Side-chain substitutions in a nanobody against a DUF2849 domain-containing protein

The target was a DUF2849 domain-containing protein, with the sequence: MVEKVLTANRLADGISVWLDASGNWVESLQDAFVARHAEAVAALEATGKRSFDENKVVDVNVIDVEEVDGTLRPLRMRERIRAEGPSIPYAPGYSGLAGPKNVAA

The starting nanobody, numbered sequentially rather than by an antibody scheme, was: QVQLVETGGGLVQPGGSLRLSCTASGFTSGIYFMNWVRQAPGKGLEWLSLINTNGDYTSYADSVKGRFTISRDNAKNTLYLQMNSLQPDDTAVYFCARAPWDVPPDDPELFDHWGQGTQVTVSS

Modelled complex:
């Protein structure tokens, strides 16, 4: 079975997040809970719906991942970019980073 | 360290209802499944139902769907199985068990923590 993780964007700041094994939304894919069977995937989908309904996250998706040299890597390029996005620290007034607090408008 | 204790078993007439409880200690946070599994005399383990950590997802074996309801109260660290419309072939020892997050329900012998079981007998 293809390995899957739950991802979203956190509503409060727009940052890309992944659900970890403790049920927390974390900022690193490498800390994500990996579902490997149908019931685990269904549970991820249910948790995502609950988090969306509770206004914690938006753009909830279950995505496919693989293990490459001991690290998790999304199969789709769009998700790789979200997971490997820039590490540039915020500067005053800067709002262009993927997943930053640029959620106004 | 997780420890699980089932209560609520007993003798019940056909068509009756019974509610089992499973009190857990040493629960850690995380994504896992709690399960109910039963073993009838001389039979193997039969998986019945699961629920995830938050209660967002439940699943049932076809043999009990519509008659049994799994639920949990996380404030009390307690898992429940409401059993309605009981029949003599529901007679078994009922266990609660925790599955590692990567163990599917079709292989319950791989579940990592088990209670001692509670006897349910359905008889006239």
């Amino acid at each position: 079975m293809v390995e899957k993780v739950l991802t979203a964007n956190r509503l409060a700041d727009g940052i890309s997040v992944w659900l970890d094994a403790s049920g927390n939304w974390v900022e690193s894919l490498q800390d994500a809970f990996v579902a490997r069977h149908a019931e685990a995937v269904a549970a991820l989908e249910a948790t995502g719906k609950r988090s969306f309904d509770e206004n914690k996250v938006v753009d909830v998706n279950v995505i496919d991942v693989e293990e490459v040299d001991g690290t998790l890597r999304p199969l789709r390029m769009r998700e790789r970019i979200r997971a490997e996005g820039p590490s540039i620290p915020y500067a005053p007034g800067y709002s262009g980073l993927a997943g930053p607090k640029n959620v106004a408008a | 360290q997780v420890q699980l204790v089932e209560t609520g078993g007993g003798l019940v007439q056909p068509g009756g209802s019974l509610r089992l409880s499973c009190t857990a200690s040493g629960f850690t946070s995380g994504i896992y499944f709690m399960n109910w599994v039963r073993q009838a005399p001389g039979k193997g383990l039969e998986w019945l139902s699961l629920i995830n950590t938050n209660g967002d997802y439940t699943s049932y074996a076809d043999s009990v769907k519509g008659r049994f309801t799994i639920s949990r109260d996380n404030a009390k660290n307690t898992l429940y199985l409401q059993m309605n419309s009981l029949q003599p072939d529901d007679t078994a020892v009922y266990f609660c068990a925790r599955a590692p997050w990567d163990v599917p329900p079709d292989d319950p012998e791989l579940f990592d923590h088990w209670g001692q079981g509670t006897q349910v007998t359905v008889s006239s």

All structures and the direction of every change in binding were computed predictions, and none was checked by experiment.

1. The first variant combined F33V in CDR1, Y57A in CDR2 and V103Q in CDR3, and the modelled interaction became weaker. It removed two aromatic rings and made an aliphatic position polar. Neither it nor the starting nanobody could be placed reliably on the target, so no contact explained the result. The starting design remained the baseline.

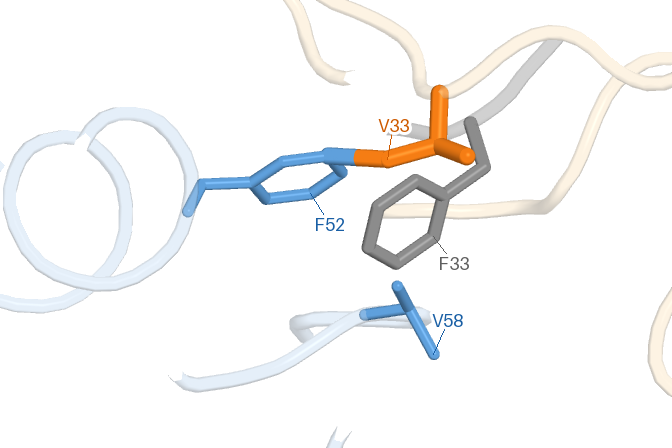
Binder substitution F33V in superposed models, with the old side chain in gray, the new one in orange and target residues F52 and V58 in blue. Only one of the repeated predictions is pictured each time, with dashes for its possible hydrogen bonds; the text goes by what most predictions agree on, which may be fewer bonds.

2. Pairing G30S in CDR1 with V103N in CDR3 gave a predicted loss of affinity. Both substitutions introduced small polar side chains capable of hydrogen bonding, but the binding geometry remained uncertain and no partners could be assigned to them.

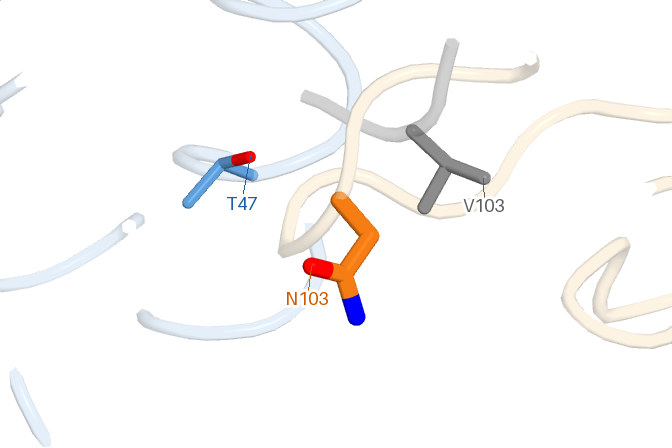
Binder substitution V103N, shown with target T47.

3. With G30V, N54D in CDR2 and D112E in CDR3, predicted affinity was essentially unchanged. This variant did adopt a defined pose, in which binder D54 lay against target R50 and formed a salt bridge with it. Binder V30 only grazed target A21, and binder E112 had no consistent partner. The complementary charge pair brought no net advantage in this combination, and the baseline was kept.

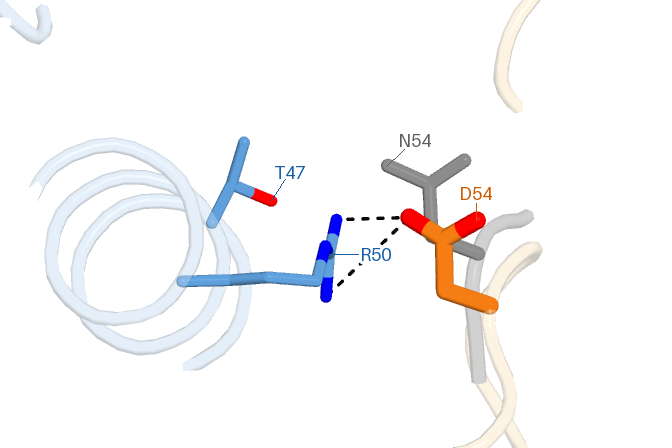
Binder substitution N54D, with target T47 and R50.

4. The CDR2 substitutions N54Q and D56M were expected to reduce affinity. One lengthened an amide side chain, while the other exchanged a carboxylate for a hydrophobic thioether. Without a dependable pose for either variant or baseline, the cause stayed unresolved.

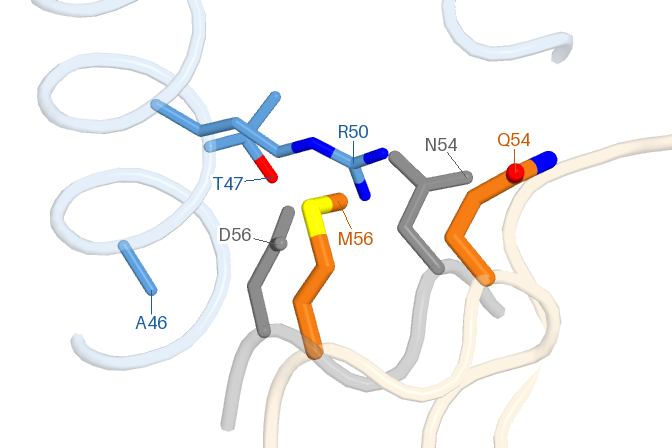
Binder substitutions D56M and N54Q, with target A46, T47 and R50.

5. Introducing D102S and P105G into CDR3 weakened the modelled interaction. The loop lost a negative charge and a conformationally restrictive proline. Greater flexibility might have made it costlier to order, but there was no reliable complex against which to check that idea.

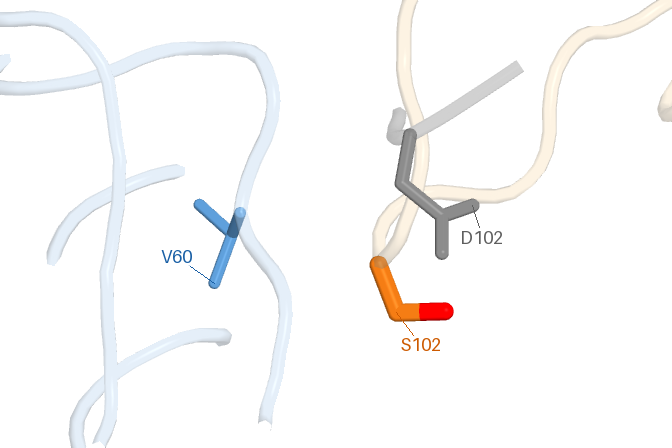
Binder substitution D102S, shown with target V60.

6. A predicted loss also followed N52Y in CDR2 combined with W101Y and V103N in CDR3. Tyrosine replaced a small amide at one position and a larger indole at the other. The nanobody still had no settled orientation on the target, and the starting sequence stayed as the baseline.

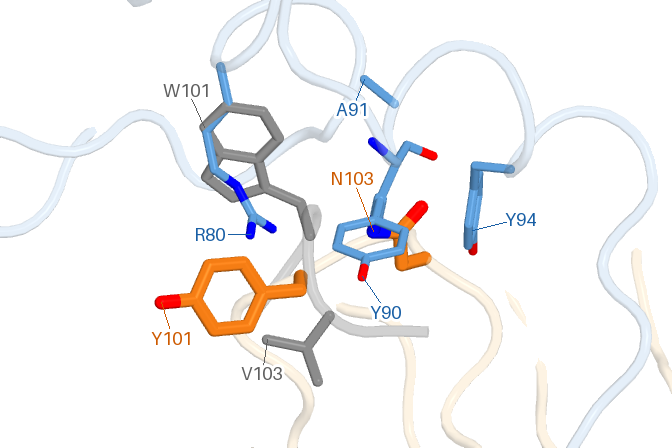
Binder substitutions W101Y and V103N, with target R80, Y90, A91 and Y94.

7. The combination G30L, N52F and W101T was expected to enhance affinity. A defined complex emerged, with binder F52 resting on target A43, a helical residue whose small methyl side chain plausibly left room for a nonpolar ring. Binder T101 packed against target F33 and made a backbone hydrogen bond to target H37, while binder L30 merely brushed target A21 and S22. The gain could not be assigned to one substitution, and all three entered the new baseline.

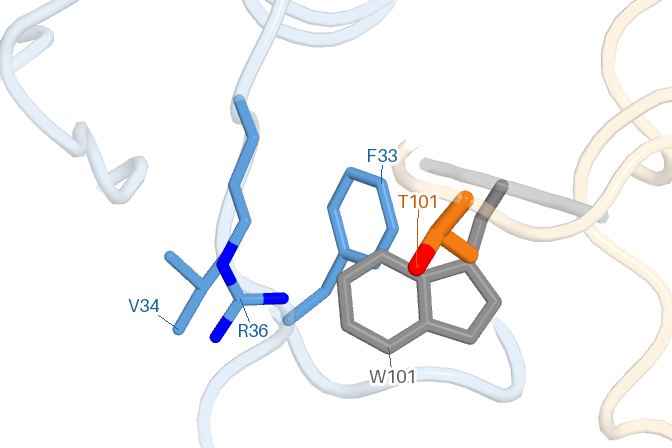
Binder substitution W101T, with target F33, V34 and R36.

8. The reversions L30G and T101W produced a predicted loss and were not kept. Binder W101 retained the contacts with target F33 and H37 and also reached target L44. Binder G30 remained peripheral, and binder I31 gained packing against target L19, but binder F33 lost its contact with target H37. The bulky indole may have disturbed the neighbouring fit. Because this variant differed from the start only by N52F, that substitution alone was evidently enough for a defined pose.

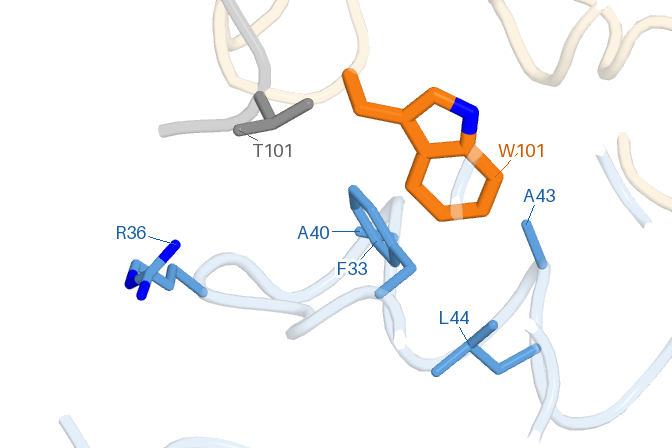
Binder substitution T101W, with target F33, R36, A40, A43 and L44.

9. With F52Y and Y57L in CDR2, the modelled interaction became much weaker, and the pose was no longer reliable. In the baseline, binder Y57 lay across target E39, A42 and A43 and hydrogen-bonded to E39. Leucine could supply neither its flat ring nor its hydroxyl. Tyrosine at binder position 52, meanwhile, added a polar group to the ring that had met target A43. Either change could have been responsible.

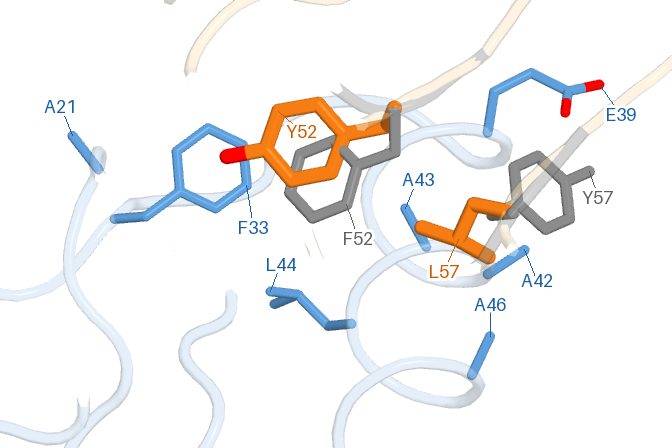
Binder substitutions Y57L and F52Y, with target residues including F33, E39, A42 and A43.

10. Changing all three loops through S29W, L50F and V103D led to a large predicted loss, with no defined complex. Binder L50 had packed against target E39, where a rigid phenyl ring may have fitted poorly. Binder S29 had only skimmed target A21 and S22, as binder V103 had target H37, but added bulk or charge at these margins could also have interfered.

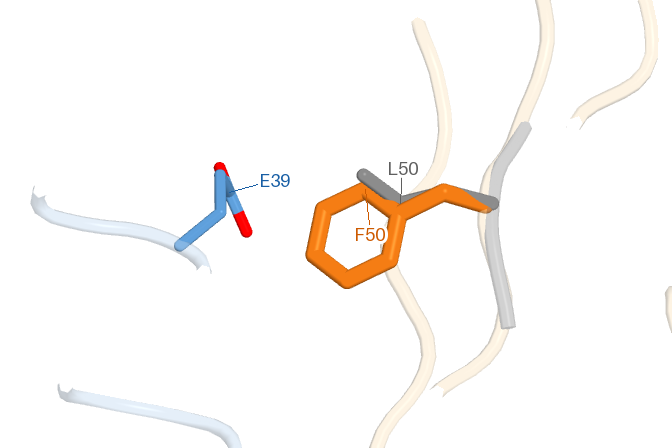
Binder substitution L50F, shown with target E39.

11. The variant carrying Y32M, D56T and Y57M was expected to reduce affinity sharply, and could not be positioned with confidence. Binder Y32, in CDR1, had lacked a stable contact. Binder D56, however, had packed along target A46, T47 and R50, with a hydrogen bond to T47 and a salt bridge to R50. Threonine removed that charge, and methionine removed the binder Y57 hydroxyl available to target E39, so two polar anchors on the helix were probably compromised together.

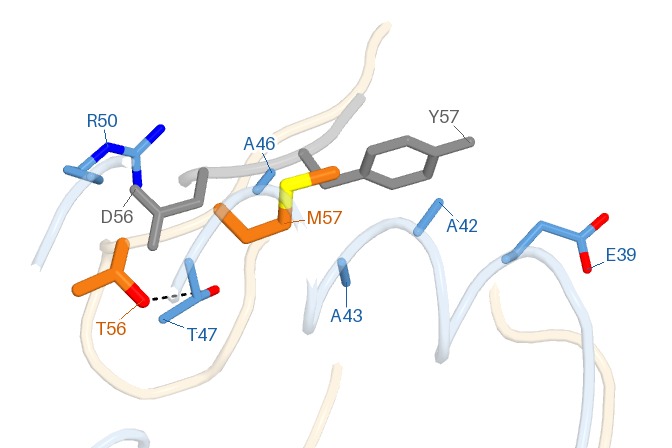
Binder substitutions Y57M and D56T, with target E39, A42, A43, A46, T47 and R50.

12. The CDR1 pair L30G and Y32F gave a large predicted gain and became the baseline. Direct contacts did not explain it: binder G30 still only grazed target A21 and S22, and binder F32 had no lasting partner. Elsewhere, binder I31 gained packing against target L19, and binder T101 exchanged its packing against target F33 for a hydrogen bond to target R36. A more flexible backbone and the removal of a hydroxyl may have let the loops settle differently. The L19 contact had also accompanied L30G in variant 8, so it did not by itself ensure a gain.

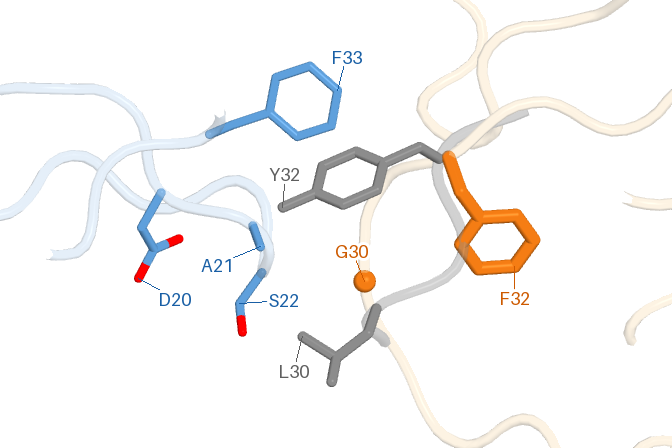
Binder substitutions L30G and Y32F, with target D20, A21, S22 and F33.

13. Together, G30T, I31M and A99E greatly weakened the modelled interaction and left the pose undefined. Binder I31 had nestled among target L19, A21, G23 and F33, with a main-chain hydrogen bond to the backbone of A21. A longer, unbranched methionine, or a branched threonine beside it, may have upset this fit. Binder A99 in CDR3 had made no stable contact, although a charge there could have altered the loop.

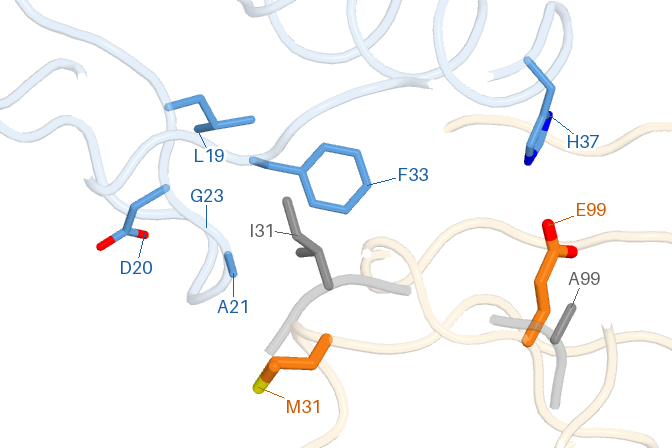
Binder substitutions I31M and A99E, with target L19, D20, A21, G23, F33 and H37.

14. Substituting D56N and D102Y caused a large predicted loss, and no reliable pose remained. Asparagine preserved the approximate size of binder D56 but could not form its salt bridge with target R50. Binder D102 had lain against target R36, where a small acidic residue was plausibly better suited than a bulky phenol. Both changes removed negative charge near an arginine, and their effects could not be separated.

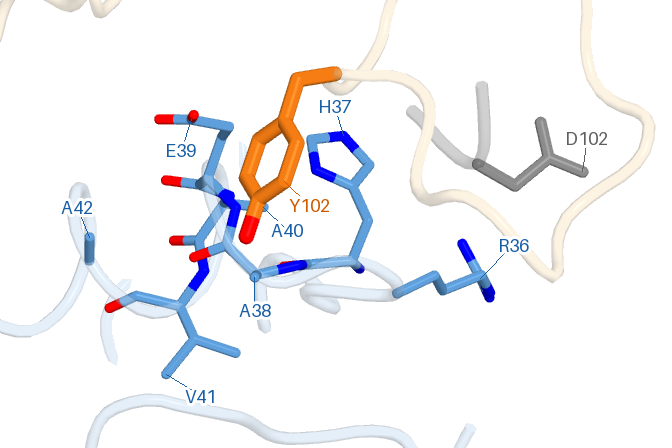
Binder substitution D102Y, with target residues R36 through A42.

15. Y57R with V103S was expected to reduce affinity substantially. Arginine might in principle have paired with target E39, but the model gave no settled complex. Binder V103 had made only glancing contact with target H37, so the likelier cause was removal of the binder Y57 ring from target E39, A42 and A43. This agreed with the variants containing leucine or methionine at that position.

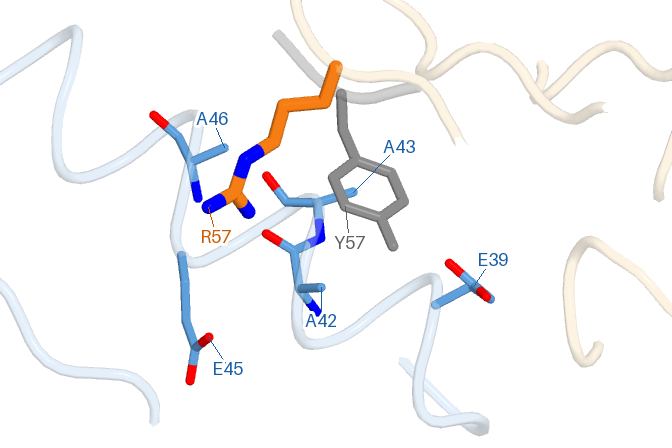
Binder substitution Y57R, with target E39, A42, A43, E45 and A46.

16. After F33Y, D56N and D102G, the modelled interaction was far weaker and its geometry uncertain. Binder F33 had fitted against target H37, A40 and A43, a compact patch where an extra hydroxyl may have been hard to accommodate. The variant also lacked both aspartates removed in variant 14, however, so the loss could not be attributed to the tyrosine.

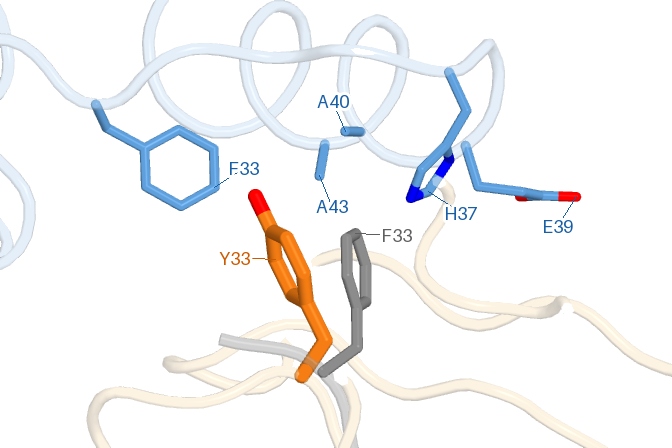
Binder substitution F33Y, with target F33, H37, E39, A40 and A43.

17. The CDR3 substitutions A99S and T101W brought a large predicted loss, although a defined pose survived. Binder S99 had no steady partner. Binder W101 gave up the threonine's hydrogen bond to target R36, instead packing against target F33, V34 and R36 and making a backbone hydrogen bond to target H37. Binder F33 gained contact with target E39, but binder F52 left target F33, and binder N54 and D56 both lost hydrogen bonds to target T47. As in variant 8, accommodating tryptophan appeared to cost contacts elsewhere.

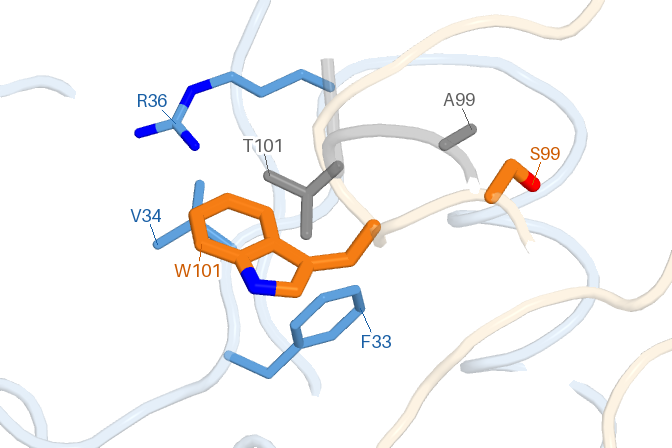
Binder substitutions T101W and A99S, with target F33, V34 and R36.

18. Combining I31Q with F52W made the modelled interaction much weaker. Binder Q31 contacted target A21 and S22 and hydrogen-bonded to S22, but lost the isoleucine's packing against target L19, G23 and F33 and its main-chain bond to A21. Binder W52 still met target F33 and A43, while binder Y57 and T101 gained contacts with target A46 and F33, respectively. Lost hydrophobic packing at position 31 was the more apparent explanation, though a penalty from the larger ring remained possible.

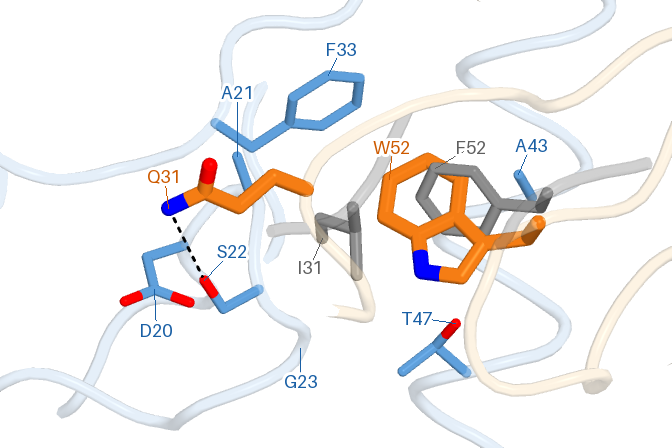
Binder substitutions I31Q and F52W, with target residues including A21, S22, G23, F33 and A43.

The best design was variant 12, which carried Y32F, N52F and W101T, with position 30 restored to glycine. It showed a large predicted gain over the start, and its interface was modelled with moderate confidence. Its sequence was: QVQLVETGGGLVQPGGSLRLSCTASGFTSGIFFMNWVRQAPGKGLEWLSLIFTNGDYTSYADSVKGRFTISRDNAKNTLYLQMNSLQPDDTAVYFCARAPTDVPPDDPELFDHWGQGTQVTVSS

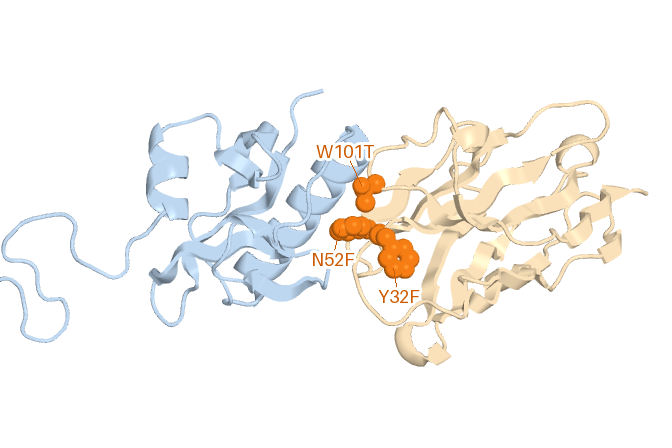
The whole final complex, with the target in pale blue, the binder in pale orange and side chains differing from the start as orange spheres.

Overall, the predictions favored a binder that covered the alanine-rich face of the target helix from E39 to R50 with aromatic rings and met its polar residues with complementary partners. Binder F33, F52 and Y57 supplied the rings. At one end, binder Y57 and S59 hydrogen-bonded to target E39, with binder L50 and P105 packed against it. At the other, binder N54 and D56 hydrogen-bonded to target T47, and the acidic D56 paired with target R50. Beside the helix, the preferred design placed a branched hydrophobe, binder I31, against target L19, A21 and F33, and flanked it with G30 and F32. In CDR3, the compact polar T101 and acidic D102 met target R36, while binder P104 rested on target H37.

The predictions disfavored variants that neutralized binder D56 or D102, replaced Y57 or I31, added a hydroxyl or bulk to F52, or restored tryptophan at position 101. Because these substitutions came in combinations, their individual costs remained inferences. The favored pattern was a close fit across all three loops, without extra bulk that gained local contacts at the expense of packing and hydrogen bonds elsewhere.